# Side-chain swaps in a minibinder against ribonuclease VapC

Target, ribonuclease VapC from Acidobacteriota: MGDVALRAAIDTNRITDLLRGDAELSDWLGRCEQLFVPLFVLAEIKAGFLGGSRPHQNEALLRRFLDKPNVTLLLPDHDTAEGYAHLWVQLRHGGQPIPAHDIWIAALALQHDLVLVTRDRHFAAIPQLVLA

Starting minibinder: DDEEDERLLRLIERRSRYFPRRDKRIAEQFFLWLKRNGVPPKYIEKALLRFLRLQKKYRVYRGKDGQFRVRFKDEEQ

The two are predicted to dock like this:
Amino acid sequence: MGDVALRAAIDTNRITDLLRGDAELSDWLGRCEQLFVPLFVLAEIKAGFLGGSRPHQNEALLRRFLDKPNVTLLLPDHDTAEGYAHLWVQLRHGGQPIPAHDIWIAALALQHDLVLVTRDRHFAAIPQLVLA
Amino acid sequence: DDEEDERLLRLIERRSRYFPRRDKRIAEQFFLWLKRNGVPPKYIEKALLRFLRLQKKYRVYRGKDGQFRVRFKDEEQ
């Protein structure tokens, strides 16, 4: 139990990879004790479905993923906003602006001591993150 | 600065006292990574404490892209 109990947040691109059938990713995520989907990631996925060609099939796949027992929707709170503000200042000081929704995702991951499952290069601007 | 760096290195040593030598070295590399990437000193301690908690539970390593990453401890590579 101990060494395999990983708690992680996942970004939009990796959920998309999963829904497209990435079996290696699916196996890896299945080993996580808890997988958190930030609200902002869910919103981005749903916006993508509205612009795409297979909305009913995509919604069904997403629902099945979200219904998994180790998957939890992660909502921001007041402490998330404080973390966001600190990251925002850090990013401006370093001259490395990134989209606001990525800052929110990072703030949530850091707040809850989560590893972030991502292939998005924007998160390199936040050196505190540990990735998967 | 130098006094804060020594304090943070002592923090790493205290919290990693029973870690394998490799994991102690990885934690020190993460500290240097935070400094080189301009993380303000007042946020470095929080990030280090989080990193050390992750090392207790998971294998944390530095990827070839320079980013710090995690894998399950029973994964052989």
């Amino acid at each position: 139990m101990g060494d395999v109990a990983l708690r992680a947040a996942i970004d939009t691109n990796r959920i998309t990879d999963l829904l497209r059938g990435d079996a290696e990713l699916s196996d890896w995520l299945g080993r996580c004790e808890q997988l958190f989907v930030p609200l902002f990631v869910l919103a981005e996925i749903k916006a993508g479905f509205l612009g795409g060609s297979r909305p009913h099939q995509n919604e069904a796949l997403l629902r099945r993923f979200l219904d998994k027992p180790n998957v939890t929707l992660l909502l921001p709170d007041h402490d998330t906003a404080e973390g966001y503000a600190h990251l925002w200042v850090q990013l401006r000081h370093g001259g490395q602006p990134i989209p606001a929704h990525d800052i929110w995702i990072a703030a949530l991951a850091l707040q809850h001591d989560l590893v972030l499952v991502t292939r998005d290069r924007h998160f390199a601007a936040i050196p505190q993150l540990v990735l998967a | 600065d130098d006094e804060e760096d020594e304090r943070l290195l002592r923090l790493i040593e205290r919290r990693s006292r029973y870690f394998p030598r490799r994991d102690k070295r990885i934690a020190e590399q993460f500290f240097l990574w935070l400094k080189r990437n301009g993380v303000p000193p007042k946020y470095i301690e929080k990030a280090l404490l989080r990193f050390l908690r992750l090392q207790k539970k998971y294998r944390v390593y530095r990827g070839k892209d320079g980013q710090f990453r995690v894998r399950f401890k029973d994964e052989e590579q």

The site centered on the target's C-terminal loop, including Pro127, Gln128, Val130 and Leu131. Binder helix 2 lay against target Pro127 and Gln128, helix 3 ran past target His86 and Asp113, and strand 2 paired with the backbone of target Leu131. Binder loops reached target Leu6, Trp28 and Arg31.

All structures and binding effects here were computed, not measured. Each trial was compared with the incumbent, the best design up to that point.

## Trial 1: D23N, R50L and Y58G

Binder Asp23 had no lasting target contact, Arg50 formed a salt bridge with target Asp113 and hydrogen bonds to nearby backbone, and Tyr58 hydrogen-bonded to the backbone of target Ala5 and Arg7. Once these swaps were adopted, the binder was predicted to bind far more loosely. Leu50 only grazed the target and Gly58 lost touch with it. Giving up both polar anchors together was probably costly.

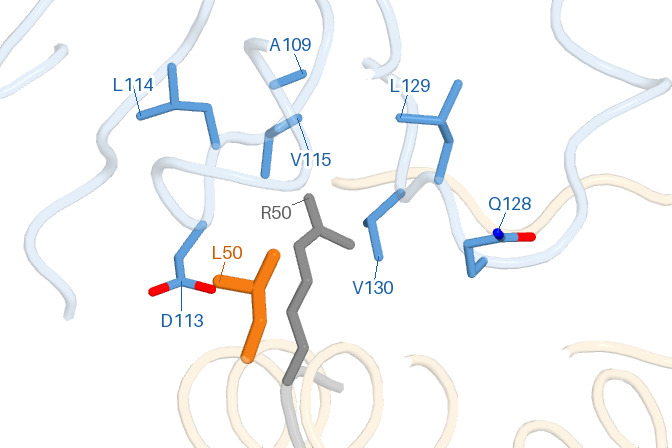
R50L near target Asp113, Leu114 and Val130, with the old side chain gray, the new one orange and target residues blue. The close-ups each come from a single predicted structure, whose polar contacts are dashed; the description keeps to bonds found in a majority of the models.

## Trial 2: L34V and K73F

In helix 2, binder Leu34 rested against target Pro127 and Gln128, while loop residue Lys73 had no stable contact. Carrying these swaps, the binder formed a much weaker predicted interaction, with no reliable placement on the target. Valine branches close to the backbone and suits helices less well than leucine, though K73F may have contributed.

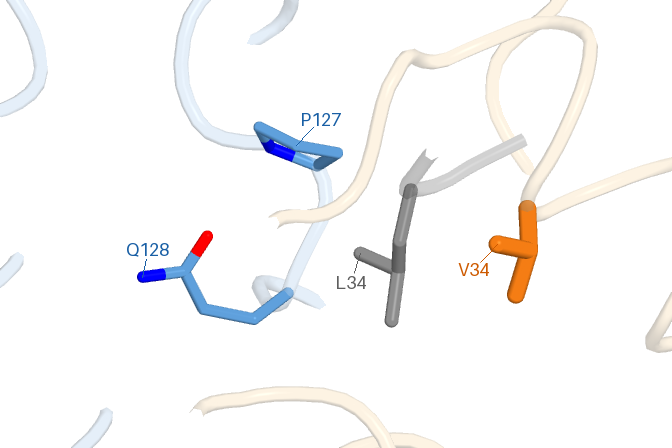
L34V beside target Pro127 and Gln128.

## Trial 3: K57E and R69M

Binder Lys57 brushed target Asp3, and Arg69 lay against target Leu131. When introduced, these swaps impaired predicted binding. Glu57 met target Val4, Met69 reached Leu131 and Ala132, and binder Asp65 gained a salt bridge to target Arg121. These contacts do not explain the decline, although a new negative charge near the target's acidic residues might.

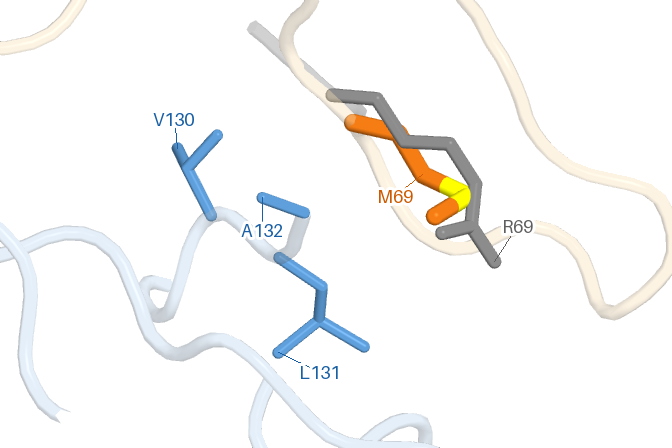
R69M beside target Val130, Leu131 and Ala132.

## Trial 4: W33Y

Binder Trp33, in helix 2, covered target Pro127 and hydrogen-bonded to its backbone. With W33Y adopted, the binder was predicted to bind more tightly, and this variant became the incumbent. Tyr33 kept the ring contact without the hydrogen bond. Aromatic faces pair well with proline, and tyrosine may simply have fitted better.

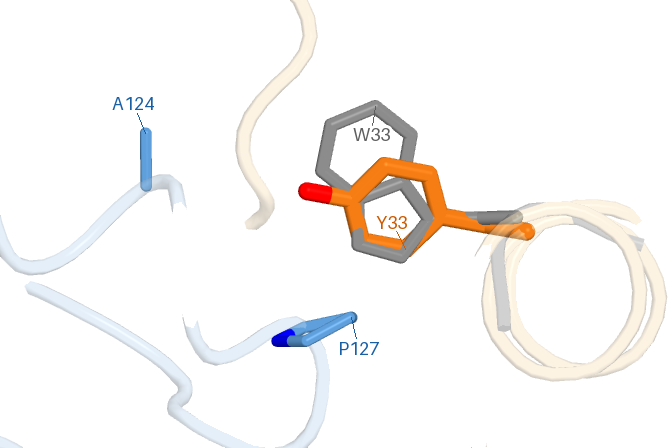
W33Y near target Ala124 and Pro127.

## Trial 5: L34P, P40V and L54P

Binder Leu34 touched target Pro127 and Gln128, Pro40 skimmed Gln90, and Leu54 sat against Val115 and Val130. Carrying these swaps, the binder had a far weaker computed interaction and no dependable docked position. Proline cannot donate a backbone hydrogen bond, so adding one to each interface helix may have distorted the binding face.

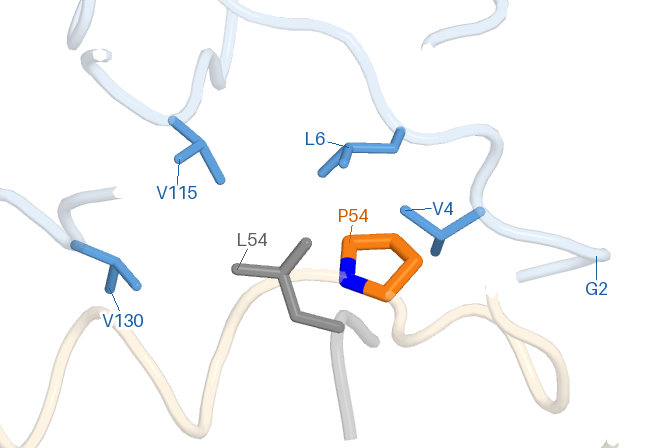
L54P, with the variant laid onto the earlier design's pose, near target Leu6, Val115 and Val130.

## Trial 6: Y43H

Binder Tyr43, in helix 3, leaned on target His86 and hydrogen-bonded to it. Introducing Y43H had essentially no effect on predicted binding, and the incumbent stayed. His43 made only glancing contact with His86, suggesting that the tyrosine's hydrogen bond had contributed little.

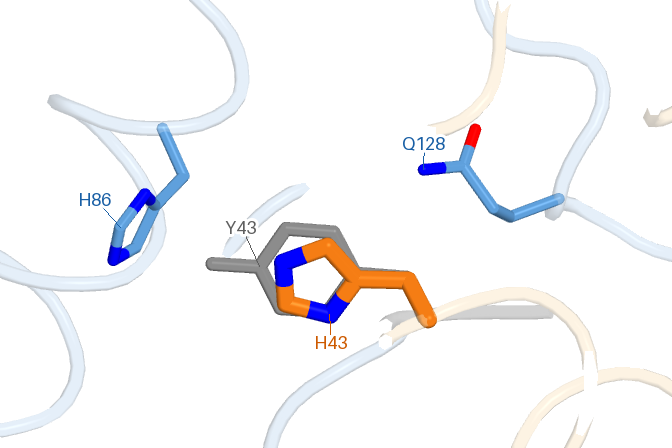
Y43H near target His86 and Gln128.

## Trial 7: F30I, L34E and R53I

Binder Phe30 lightly touched target Pro127 and Gln128, Leu34 pressed against both, and Arg53 formed a salt bridge with target Asp113. Once these swaps were made, modelled binding was far looser and the complex could not be placed with confidence. A carboxylate facing the loop's backbone carbonyls was a plausible liability, but an aromatic ring and a salt-bridge partner were removed too.

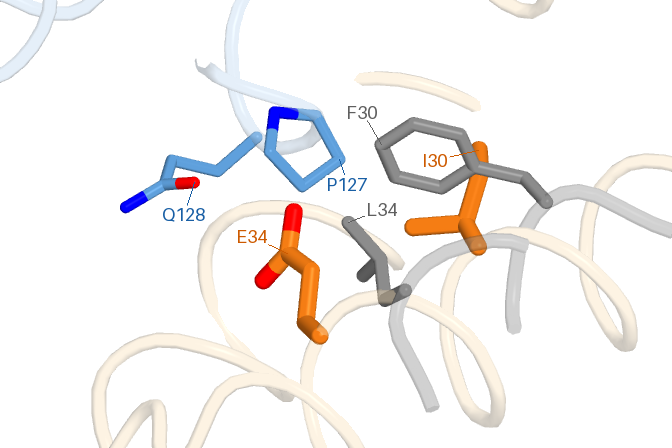
L34E and F30I beside target Pro127 and Gln128.

## Trial 8: L34P, F68Y and R69Y

Binder Leu34 contacted target Pro127 and Gln128. In strand 2, Phe68 paired with target Leu131 through the backbone, and Arg69 lay alongside that leucine. Carrying these swaps, the binder formed a weaker predicted interaction than the incumbent. The strand pairing survived and Tyr69 also reached target Ala132, but binder Pro34, Asn37 and Val39 all lost target Pro127. The proline probably shifted helix 2.

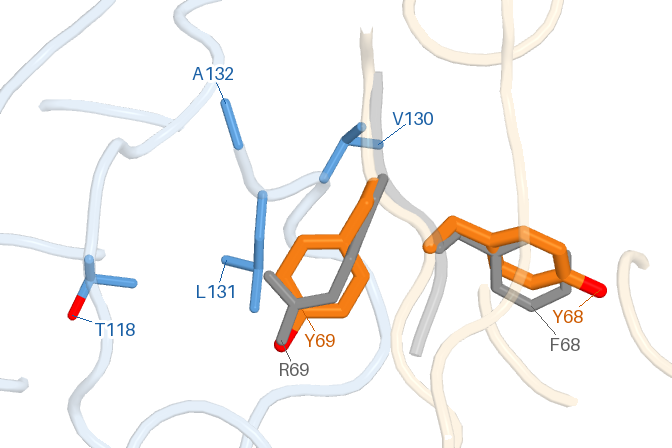
R69Y and F68Y near target Val130, Leu131 and Ala132.

## Trial 9: R50P, Q67E and D74Q

Binder Arg50 touched target Asp113 and hydrogen-bonded to the Leu114 backbone, Gln67 met Ala124 and Leu131, and Asp74 formed a salt bridge with Arg31. Together these swaps left predicted binding about unchanged, and they were not kept. Pro50 still touched target Asp113, Glu67 retained its neighbors, and Gln74 only brushed Arg31. Binder Arg69 gained a hydrogen bond to the backbone of target Ala132, perhaps offsetting the losses.

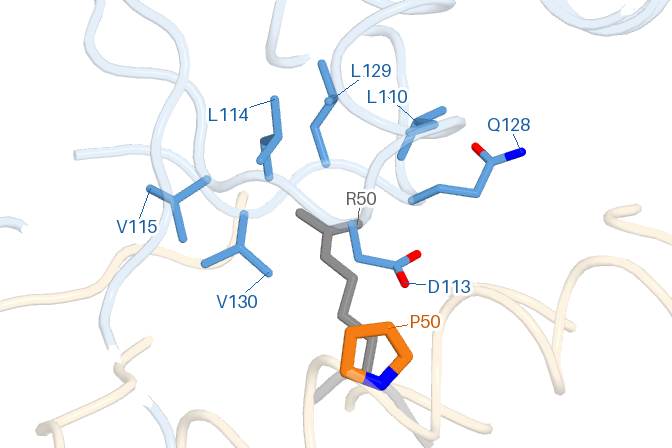
R50P near target Asp113, Leu114 and Val130.

## Trial 10: R15Q, R53T and F72Y

Binder Arg15 had no persistent contact, Arg53 paired with target Asp113, and Phe72 nestled among target Leu6, Trp28 and Arg31. With these swaps adopted, the binder was expected to bind more loosely. Tyr72 added hydrogen bonds to the backbone of target Arg31 and Cys32, while Thr53 touched target Val4. Losing the Asp113 salt bridge without a replacement may have outweighed those gains.

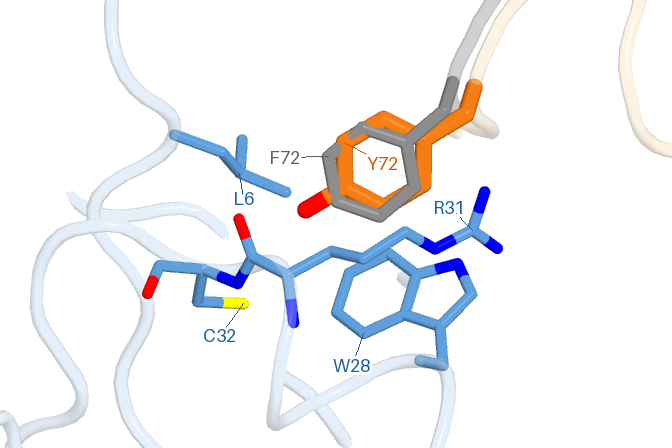
F72Y among target Leu6, Trp28, Arg31 and Cys32.

## Trial 11: K46R, R50V and F51L

Along helix 3, binder Lys46 grazed target Leu110 and Asp113, Arg50 contacted Asp113 and Leu114, and Phe51 lay against Val130. Carrying these swaps, the binder formed a stronger predicted interaction and became the incumbent. Arg46 hydrogen-bonded to the backbone of target Gln111 and took over the Asp113 salt bridge from binder Arg53. Val50 touched Asp113, and Leu51 had no consistent contact. The charge may have been better placed at position 46, but no swap was tested alone.

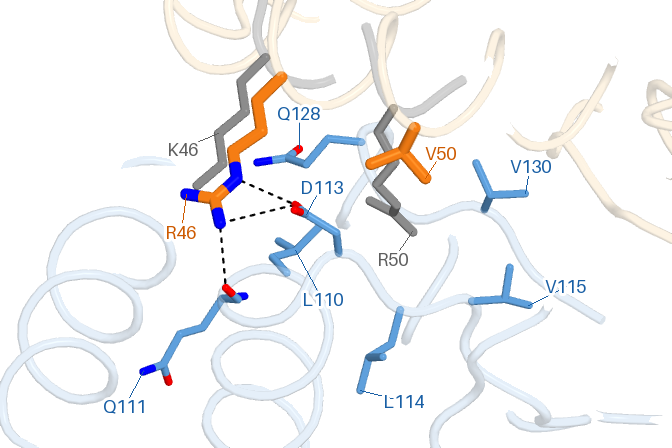
R50V and K46R near target Leu110, Gln111 and Asp113.

## Trial 12: L34N and Y43H

Binder Leu34 lay against target Pro127 and Gln128, and Tyr43 hydrogen-bonded to target His86. When introduced, these swaps improved predicted binding, and both were carried forward. Asn34 hydrogen-bonded to the backbone of target Pro127 and Gln128, while His43 rested on His86. Since Y43H alone had been neutral in an earlier incumbent, the asparagine was the likelier cause, its amide satisfying backbone groups that leucine could only cover.

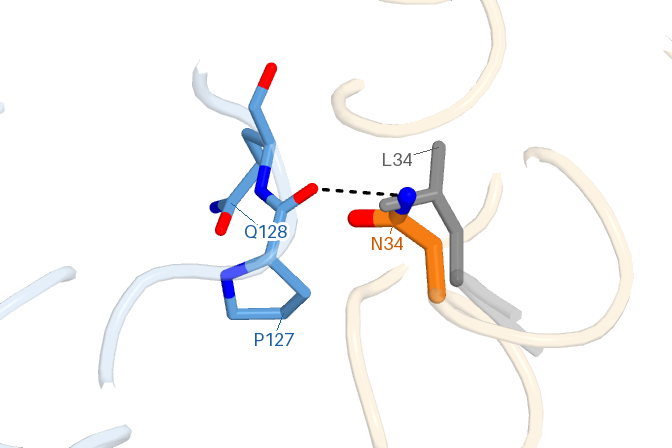
L34N beside target Pro127 and Gln128.

## Trial 13: N34D and K56R

Binder Asn34 hydrogen-bonded to the backbone of target Pro127 and Gln128, and Lys56 touched target Val4. Once these swaps were adopted, predicted binding was far looser, with no trustworthy binding arrangement. Aspartate has asparagine's shape but replaces its hydrogen-bond donor with a negative charge. That seemed a likelier cause than the conservative K56R.

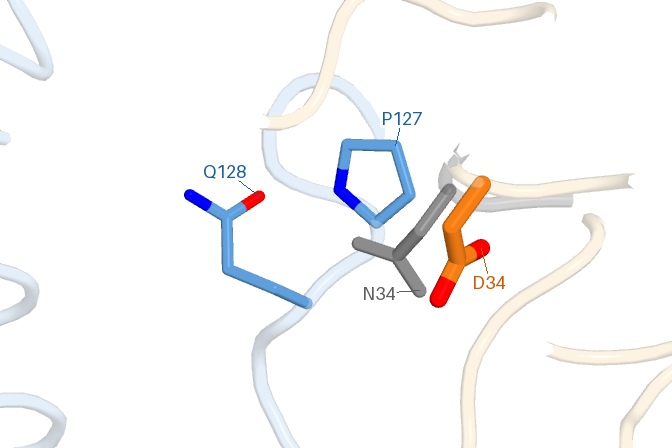
N34D beside target Pro127 and Gln128.

## Trial 14: N37G, L54A and F68S

Binder Asn37 touched target Pro127, Leu54 met Val115, and Phe68 paired with the Leu131 backbone. Carrying these swaps, the binder had a much weaker modelled interaction, and its position on the target became uncertain. Every side chain shrank, which could have removed interface surface and undermined the binder's own fold.

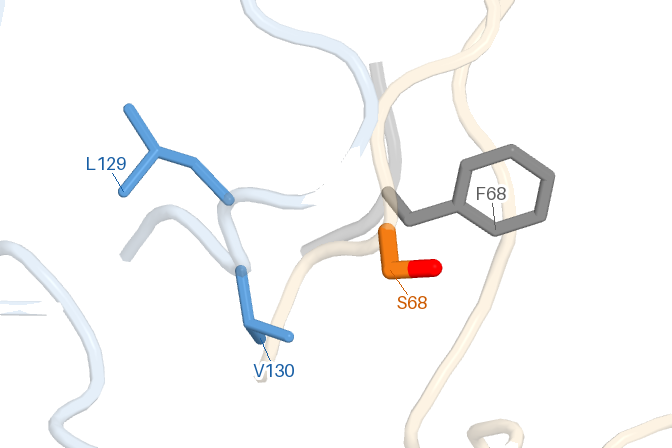
F68S near target Leu129 and Val130.

## Trial 15: Y33H, A47I and F72W

Binder Tyr33 covered target Pro127, Ala47 abutted Gln128, and Phe72 sat among Leu6, Trp28 and Arg31. Introducing these swaps impaired predicted binding. Each new residue kept the same neighbors, but binder Lys57, Val70 and Glu75 lost their contacts with target Glu33, Val130 and Trp28, respectively. Extra bulk at positions 47 and 72 may have nudged the surfaces apart.

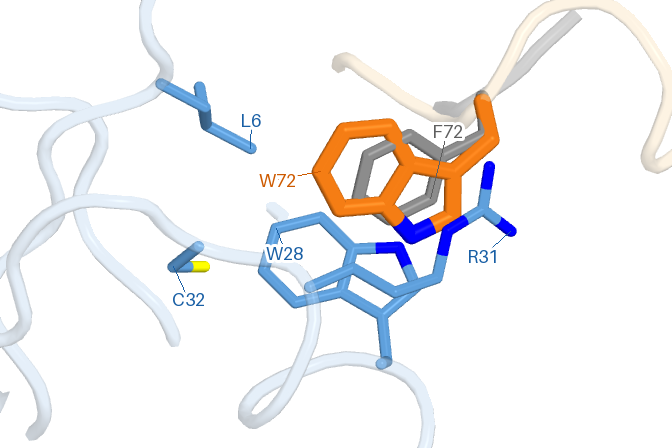
F72W among target Leu6, Trp28, Arg31 and Cys32.

## Trial 16: R46K

Binder Arg46 formed a salt bridge with target Asp113 and hydrogen-bonded to the Gln111 backbone. With R46K adopted, the binder was predicted to bind about as before, so the incumbent kept its arginine. Lys46 held the salt bridge without the hydrogen bond, suggesting that either positive side chain could serve here.

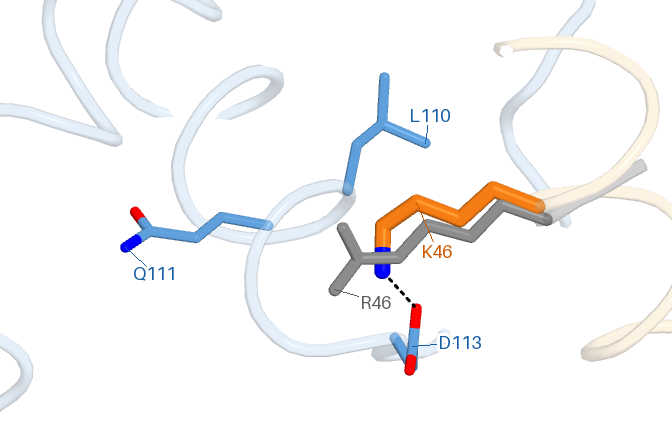
R46K near target Leu110, Gln111 and Asp113.

## Trial 17: N34S and Y58W

Binder Asn34 hydrogen-bonded to the backbone of target Pro127 and Gln128, and Tyr58 to that of target Val4 and Leu6. Carrying these swaps, the binder formed a far weaker predicted interaction. Ser34 scarcely reached its partners, and Trp58 touched target Leu6 without hydrogen bonding. Serine was probably too short and tryptophan lacked the hydroxyl, though their separate costs remained unknown.

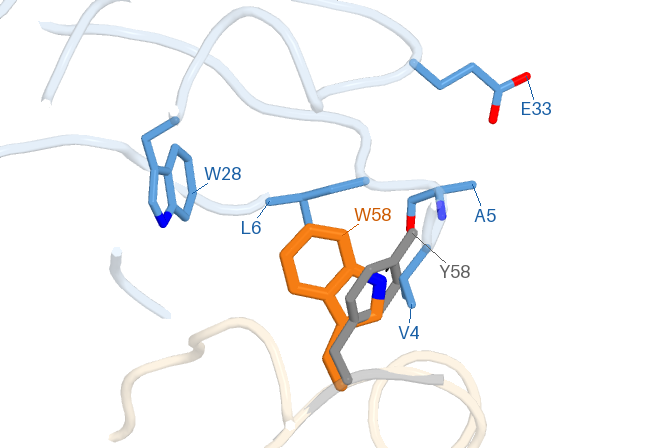
Y58W near target Val4, Ala5, Leu6 and Trp28.

## The final design

The best design came from trial 12. It carried W33Y, L34N, Y43H, K46R, R50V and F51L, and was predicted to bind far better than the starting design, with a confidently modelled interface.

Final sequence: DDEEDERLLRLIERRSRYFPRRDKRIAEQFFLYNKRNGVPPKHIERALLVLLRLQKKYRVYRGKDGQFRVRFKDEEQ

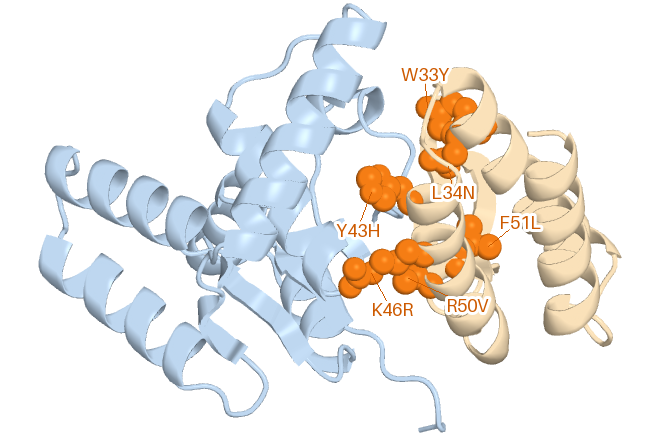
The final complex, with the target pale blue, the binder pale orange and side chains that differ from the start as orange spheres.

## What this target wants from a binder

At target Pro127 and Gln128, the predictions favored tyrosine at binder position 33 and asparagine at 34, combining ring contact with hydrogen bonds to the backbone. At target Asp113 they favored a positive partner, with arginine or lysine serving at binder position 46.

The favored design also kept binder Tyr58 against the target's N-terminal backbone, Phe72 beside target Leu6 and Trp28, and the strand pairing of Phe68 and Val70 with target Leu131. Binder Phe30, Leu51, Leu54 and Val70 supplied hydrophobic cover around target Val115 and Val130. Binder positions 43 and 50 appeared more tolerant.

The predictions disfavored variants with an acid, proline, valine or serine at binder position 34, a replacement for Tyr58 or Leu54, or a different ring at 72. Those swaps always came with others, so each warning remains an inference.